The target was an SH3 domain-containing protein from Paenibacillaceae, possibly a single domain of it, and the binder was a nanobody.

Target sequence: MSQTYKVMIQHRINYPTPIELTQGQTVILGRVDDDPDGWRNWRYCYTLDHSMEGWVPEQIIQAKDKEGIITENYSAKELDVNEGDTVELLQELNGWGWCMSTNREYGWVPMRNLQLASQ

Starting nanobody: QVQLQESGGGLVQAGGSLRLSCAASGRTRYVIKMGWFRQAPGKEREFVAAIDLDIGYTNYADSVKGRFTISRDNAKNTVYLQMNSLKPEDTAVYYCAADDVRPGYPGTDYWGQGTQVTVSS

Predicted structure:
């Protein structure tokens, strides 16, 4: 069930060419973000042809040695939002929310930038 | 808060070789790629070579392919640029660069002070 959130702190896209992955796709595995003051459970991944790379939630990776299989379609696309904007939260993973804007644009926003809207 | 220290520049005759080194220190947790750029007088800084520190994948500018080799020693947080068959056109200040890919923060490029490479004919 999606819920409406208010953007309390603006978010700007940090990675203009996000990694895009499909279910069943094999990726090469890089490091895990294990910074206690950062974002946990995100893994840096590379497509086999090295055309894309980026952070991927560990929940959707079946890792084996230096490679992994992606278990769900995934985009690392982030959503540009301004303070005061309204978004629908569709999924929350590892401190980030996959959101839809009122213009039907989709992307990740840090949950710490959002507050559940009152009715 | 990444510091990059280059070394190995100098004067060399055409056809010669040089090996540049770049040691990274400080907060290197999110430094996944390192590489080299160069800038000749009156020209814009141009890409030379880069290496991914985790998987070892390399990229080169067309003008240096087959002559230059980038490599890494992760135990020393150091990358190297082996430059062979040098031409006068390779004369430039060579800058080490590191790319910070921290999630949720603006991307930050770190640069060394540069090291001069001069190739005489």
């Amino acid at each position: 069930m999606s819920q409406t959130y208010k953007v309390m702190i603006q978010h700007r896209i940090n990675y203009p060419t996000p990694i895009e992955l499909t279910q069943g796709q094999t990726v090469i595995l890089g490091r895990v973000d294990d910074d206690p003051d950062g974002w946990r459970n995100w893994r840096y991944c590379y497509t086999l042809d090295h055309s894309m790379e980026g952070w991927v939630p560990e929940q959707i990776i079946q890792a084996k040695d230096k490679e992994g299989i992606i278990t769900e379609n995934y985009s690392a696309k982030e959503l540009d939002v301004n303070e005061g904007d309204t978004v629908e939260l569709l999924q929350e993973l590892n401190g980030w929310g996959w959101c839809m804007s009122t213009n039907r644009e989709y992307g990740w926003v840090p949950m710490r930038n959002l507050q559940l809207a009152s009715q | 808060q990444v510091q990059l220290q280059e070394s190995g520049g100098g004067l060399v005759q055409a056809g010669g070789s040089l090996r540049l080194s770049c040691a990274a220190s400080g907060r290197t947790r999110y430094v996944i790629k390192m590489g080299w750029f160069r800038q000749a007088p009156g020209k814009e800084r141009e890409f030379v070579a880069a290496i991914d520190l985790d998987i070892g994948y390399t990229n080169y500018a067309d003008s240096v392919k087959g002559r230059f080799t980038i490599s890494r020693d992760n135990a020393k947080n150091t990358v190297y640029l082996q430059m062979n068959s040098l031409k006068p056109e390779d004369t430039a200040v060579y800058y080490c660069a590191a790319d910070d890919v921290r999630p949720g923060y603006p991307g930050t490029d770190y640069w060394g002070q540069g090291t001069q490479v001069t190739v005489s004919s």

The target site combined aromatic residues (Y15, W39, W42, Y44, Y46, W55, W96) with R31, E53 and an acidic loop (D33, D34, D35). All three binding loops of the nanobody, CDR1 to CDR3, reached it. Numbering is sequential along each chain and follows no antibody scheme. All structures and outcomes were computed, and none was confirmed by experiment. Each variant was made from, and compared with, the best nanobody so far, called the working design.

## Variant 1: Y30D, I32R

In CDR1, Y30 hydrogen-bonded to target D33 and D35 and lay against W55, while I32 touched target R31 and Y44. Predicted binding was weaker. The new R32 paired with target E53, but binder K33 lost that salt bridge, and D30 made only a backbone bond to target R31. Trading an aromatic ring for a negative charge near the acidic loop may have contributed.

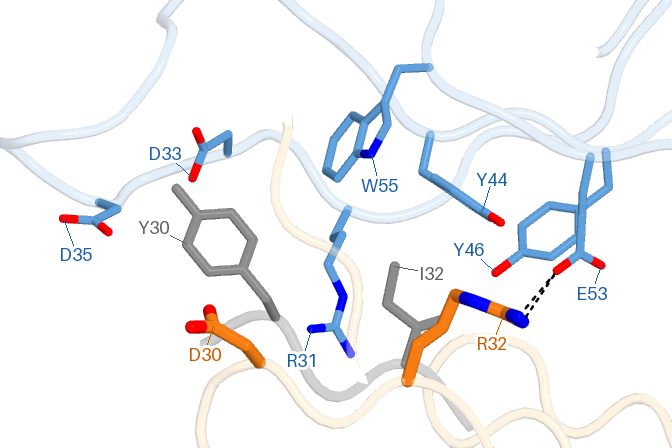
Y30D and I32R, with old side chains gray and new ones orange, near target R31, D33, D35 and E53 in blue. Each close-up shows one of several predicted models, with close polar atoms joined by dashes; a bond that most other predictions lack is treated as absent in the text.

## Variant 2: Y30V, V31S, D52H, Y57I

Binder Y30 engaged the acidic loop, and V31 made a backbone bond to target R31. In CDR2, D52 and Y57 contacted target Y46 and H50, respectively. Predicted binding became much weaker. The nanobody could not be placed reliably, so contacts offered no explanation.

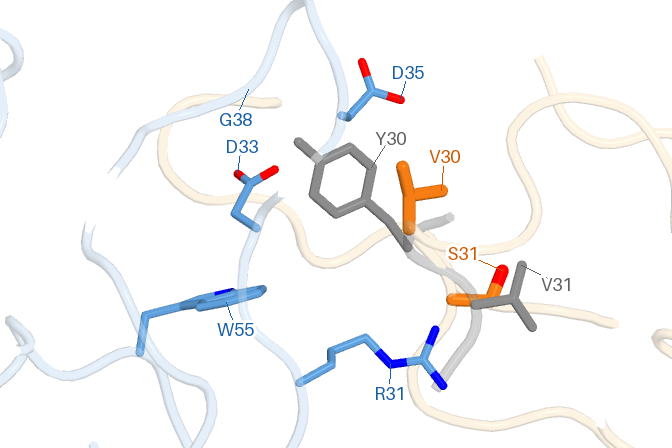
Y30V and V31S near target R31, D33, D35 and W55.

## Variant 3: I32V, Y57W

Binder I32 rested on target R31 and Y44, and binder Y57 on target H50. The mutations left predicted binding essentially unchanged. Valine kept the same partners, and tryptophan additionally reached target I28, Y46 and L48. Binder D52 lost its hydrogen bond to target Y46, possibly offsetting the extra packing.

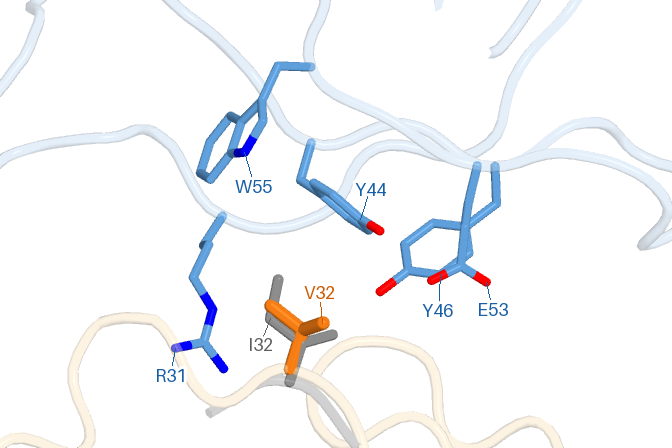
I32V near target R31, Y44 and Y46.

## Variant 4: Y30F, R102K

Binder Y30 hydrogen-bonded to target D33 and D35, and R102 in CDR3 made a backbone bond to target Y15. The variant had much weaker predicted binding and no dependable pose. Phenylalanine lacks the hydroxyl that lets tyrosine bond to carboxylates, a plausible cause, although R102K could also have mattered.

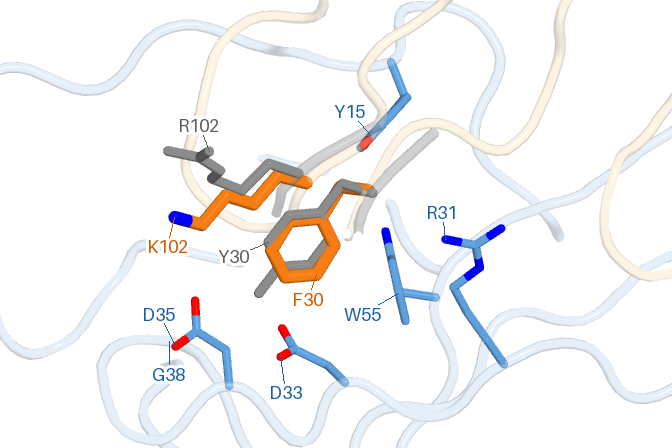
Y30F and R102K near target Y15, D33, D35 and W55.

## Variant 5: R29S, Y57I

Binder R29 formed a salt bridge with target D34 and a backbone bond to target R31, while binder Y57 touched target H50. Predicted binding held steady. S29 kept the backbone bond and hydrogen-bonded to target D35 in place of binder Y30. A new salt bridge between binder R27 and target D37 may have compensated for the lost one.

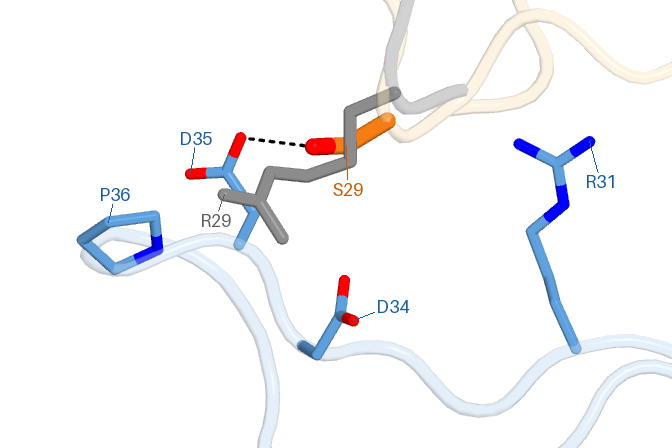
R29S near target R31, D34 and D35.

## Variant 6: V31T, Y57A, Y105Q, P106R

Binder V31 bonded to target R31, and binder Y57 met target H50. In CDR3, Y105 and P106 only grazed target N14. There was no appreciable change in predicted binding. T31 preserved the backbone bond and the other new residues made marginal contact, suggesting that the replaced side chains had contributed little.

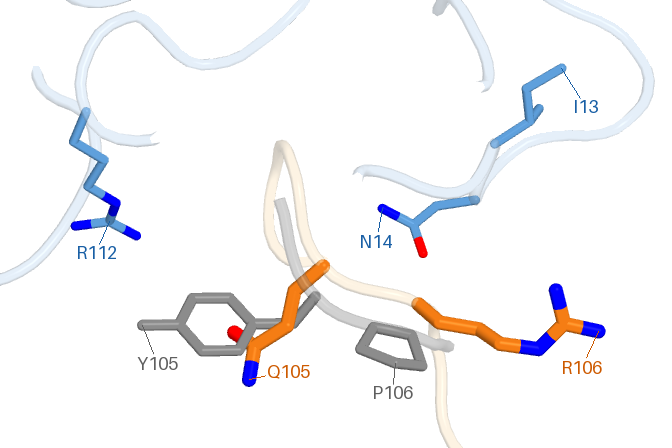
Y105Q and P106R near target I13, N14 and R112.

## Variant 7: I32V, G107P

Binder I32 touched target R31 and Y44, whereas G107 in CDR3 had no consistent partner. Predicted binding was stronger, and both mutations entered the working design. V32 kept its partners, P107 settled against target N14 and Y15, and binder Y105 gained a backbone bond to Y15. Proline may have added packing and stiffened the loop, but it was not tested alone.

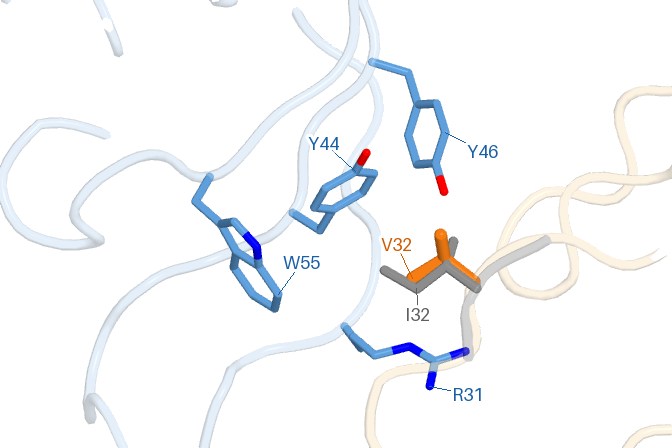
I32V near target R31, Y44, Y46 and W55.

## Variant 8: R102P, P106E

Binder R102 made a backbone bond to target Y15, and binder P106 brushed target N14 and Y15. The pair weakened predicted binding. P102 retained its bond, and E106 gained a backbone bond to target N14. However, binder V101 stopped packing against target W55 and binder Y105 lost its bond to target Y15, which perhaps outweighed the gains.

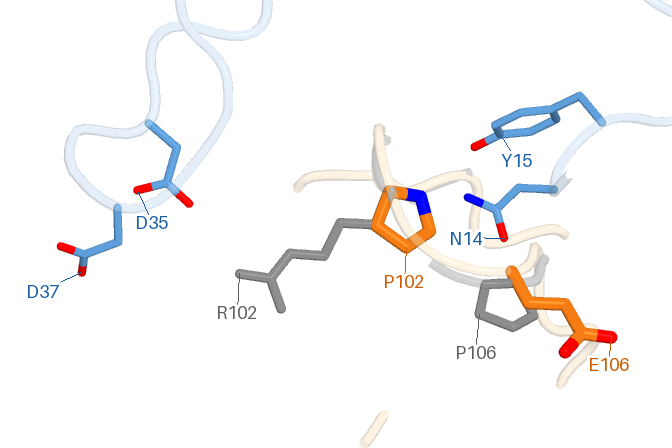
R102P and P106E near target N14, Y15, D35 and D37.

## Variant 9: R29S, P103L

Binder R29 paired with target D34, and P103 in CDR3 lay against target W39 and W55. Predicted binding stayed about the same. Leucine extended the packing to target W42 and W96, while serine hydrogen-bonded to target D35. The missing salt bridge and the hydrogen bonds lost by binder Y30 and Y105 may have cancelled any benefit.

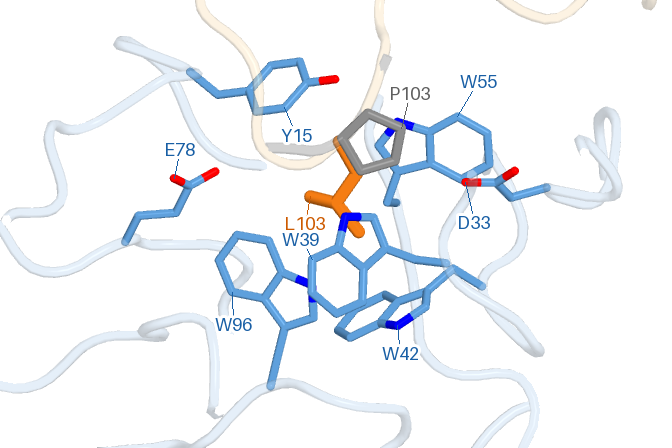
P103L near target W39, W42, W55 and W96.

## Variant 10: P103L, Y105E

Binder P103 contacted target W39 and W55, and binder Y105 made a backbone bond to target Y15. This combination gave stronger predicted binding and became the working design. L103 again reached the target's tryptophan cluster, while E105 made little contact. Binder R102 and G104 gained hydrogen bonds to target D37 and N14, respectively. Leucine plausibly suited the nonpolar cluster, but variant 9 indicated that any benefit depended on the accompanying mutation.

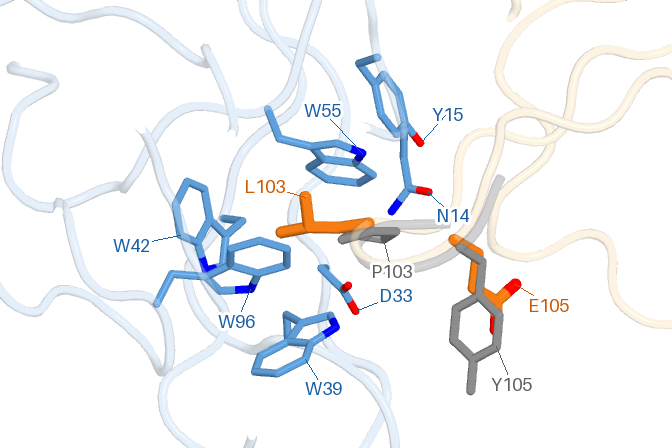
P103L and Y105E near target N14, Y15, W39, W42, W55 and W96.

## Variant 11: V31D, G104Q

Binder V31 and G104 made backbone bonds to target R31 and N14, respectively. Replacing them made predicted binding much weaker. Both bonds disappeared, as did that between binder R29 and target R31. A carboxylate near the acidic loop, or a side chain in place of flexible glycine, may have displaced the binder's loops.

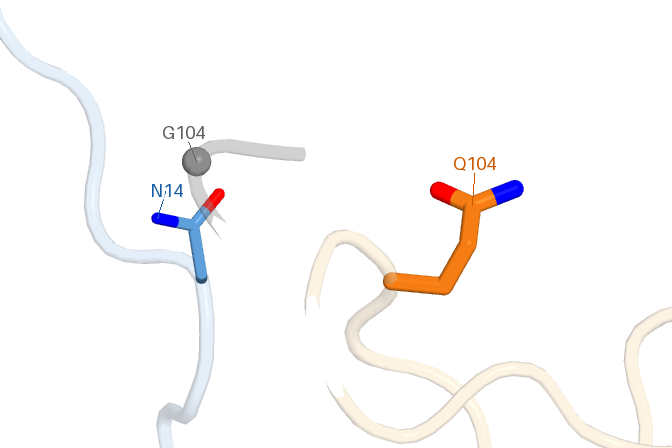
G104Q near target N14, with the old binder laid onto the new pose.

## Variant 12: L53S, I55L, Y57M, P107K

In CDR2, L53 skimmed target R31, I55 lay against target I28 and Y46, and Y57 met target H50. Binder P107 rested on target Y15. Predicted binding weakened sharply. L55 no longer reached target I28, and binder D52 lost its packing with target Y46. These modest changes did not fully explain so large an effect.

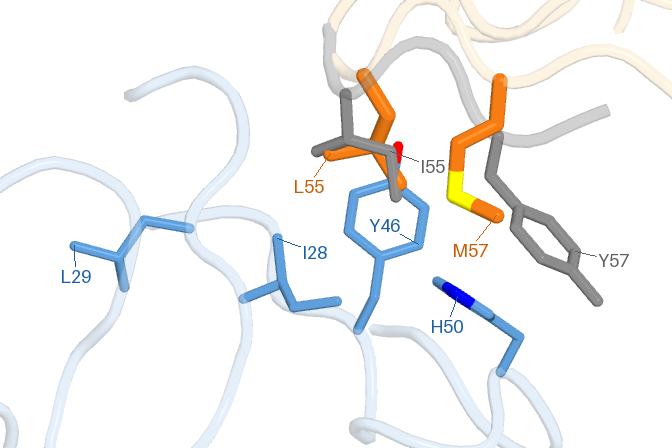
I55L and Y57M near target I28, Y46 and H50.

## Variant 13: V32W, R102Q

Binder V32 touched target R31 and Y44, while binder R102 bonded to target Y15 and D37 and formed a salt bridge with D35. Much weaker predicted binding followed. W32 lay against target Y44 and E53, Q102 kept only the Y15 bond, and binder V101 lost its backbone bonds to target Y15 and W55. The bulky tryptophan may have wedged the surfaces apart.

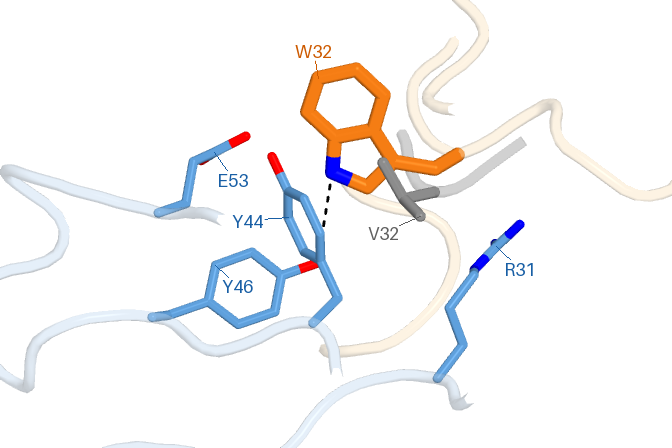
V32W near target R31, Y44, Y46 and E53.

## Variant 14: R102W, L103D

Binder R102 engaged target Y15, D35 and D37, and binder L103 occupied the tryptophan cluster. Binding was predicted to be far weaker. W102 leaned on target W39, but D103 had no stable partner. Burying a charge among aromatic rings is costly, which probably contributed to the cluster being vacated.

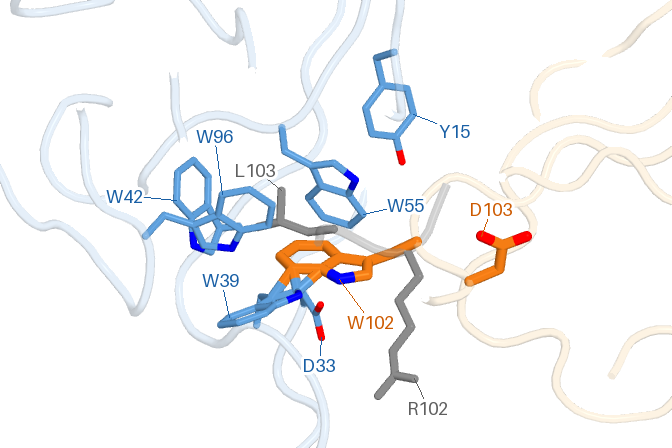
R102W and L103D near target Y15, W39, W42, W55 and W96, with the old binder laid onto the new pose.

## Variant 15: D54L, G104V

Binder D54 held target R31 through a salt bridge and a hydrogen bond to its backbone, while binder G104 bonded to target N14. Predicted binding was much weaker, and the pose was uncertain. Leucine cannot make aspartate's polar interactions and valine restricts the backbone more than glycine, so either could have been responsible.

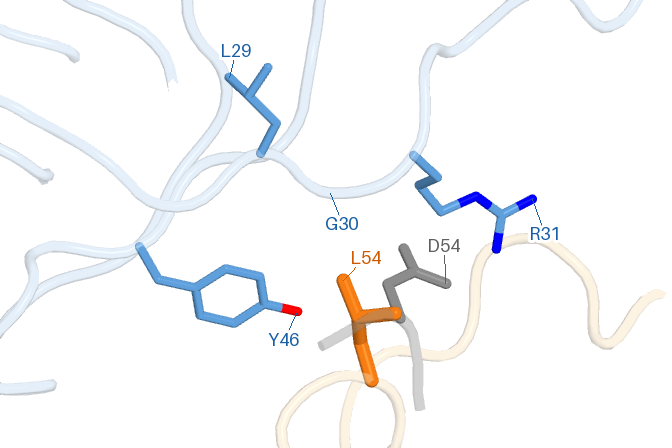
D54L near target G30, R31 and Y46.

## Variant 16: D52R, I55F

Binder D52 touched target Y46 close to the like-charged E53, and binder I55 contacted target I28 and Y46. The mutations greatly weakened predicted binding. No reliable arrangement of the complex emerged, so crowding by the longer arginine or the bulkier phenylalanine remained a conjecture.

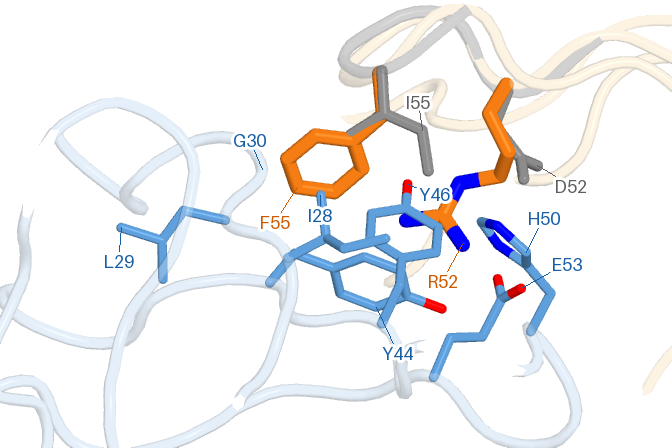
D52R and I55F near target I28, Y46 and E53, with the variant laid onto the earlier design's pose.

## Variant 17: D54T, Y57F, L103I, P107R

Binder D54, Y57, L103 and P107 contacted target R31, H50, the tryptophan cluster and Y15, respectively. The result was much weaker predicted binding. T54 lost the interactions with target R31, I103 lost the backbone bond to target W39, and CDR1 packing diminished. These losses apparently outweighed a new salt bridge from R107 to target E53.

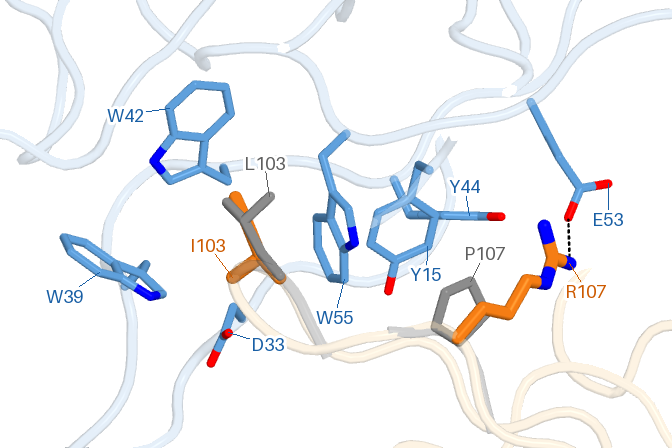
L103I and P107R near target Y15, W39, W42, E53 and W55.

## Variant 18: R29S, K33R, D52Y, R102P

Binder R29, K33 and R102 formed salt bridges with target D34, E53 and D35, respectively. Binder D52 lay on target Y46, near E53. Predicted binding strengthened, and all four mutations were kept. S29 hydrogen-bonded to target D35, R33 retained the salt bridge, P102 kept the backbone bond to target Y15, and binder T28 gained one to target R31. Y52 packed against target Y46 without a charge to repel E53, a plausible benefit that was not isolated.

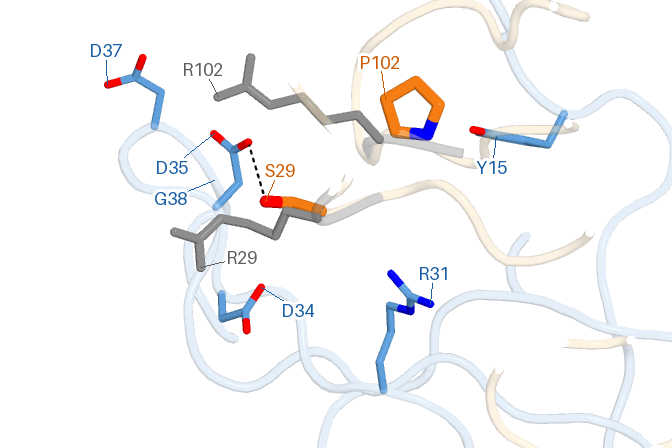
R29S and R102P near target Y15, R31, D34, D35 and D37.

## The final design

Variant 18 was the best overall, with much stronger predicted binding than the starting nanobody. It carried R29S, I32V, K33R, D52Y, R102P, P103L, Y105E and G107P.

Final sequence: QVQLQESGGGLVQAGGSLRLSCAASGRTSYVVRMGWFRQAPGKEREFVAAIYLDIGYTNYADSVKGRFTISRDNAKNTVYLQMNSLKPEDTAVYYCAADDVPLGEPPTDYWGQGTQVTVSS

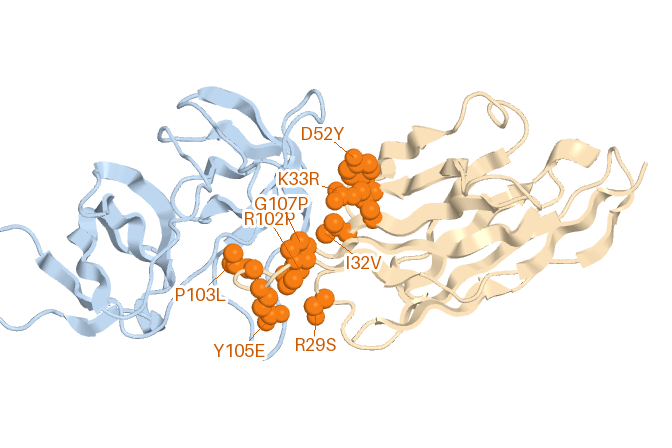
The final complex, with the target pale blue, the binder pale orange and side chains that differ from the start as orange spheres.

## What the predictions favored

Because mutations were always combined, preferences at single positions are inferences. In CDR1, the predictions favored tyrosine at 30 against target D33 and W55, a compact nonpolar residue at 32, and a positive charge at 33 facing target E53. Target R31 was held by backbone bonds from binder positions 28, 29 and 31 and by aspartate at 54. Around target Y46, the favored binder had an uncharged aromatic at 52 and isoleucine at 55.

In CDR3, the predictions favored V101 against target Y44 and W55, leucine at 103 in the tryptophan cluster, glycine at 104 and proline at 107, with backbone bonds to target N14, Y15, W39 and W55 intact. Binder positions 29, 57 and 105 tolerated different side chains.

The changes to avoid, each associated with weaker predicted binding, were replacing binder Y30, D54, I55 or G104, placing aspartate at 31 or 103, enlarging residue 32, and exchanging P107 for a long basic residue.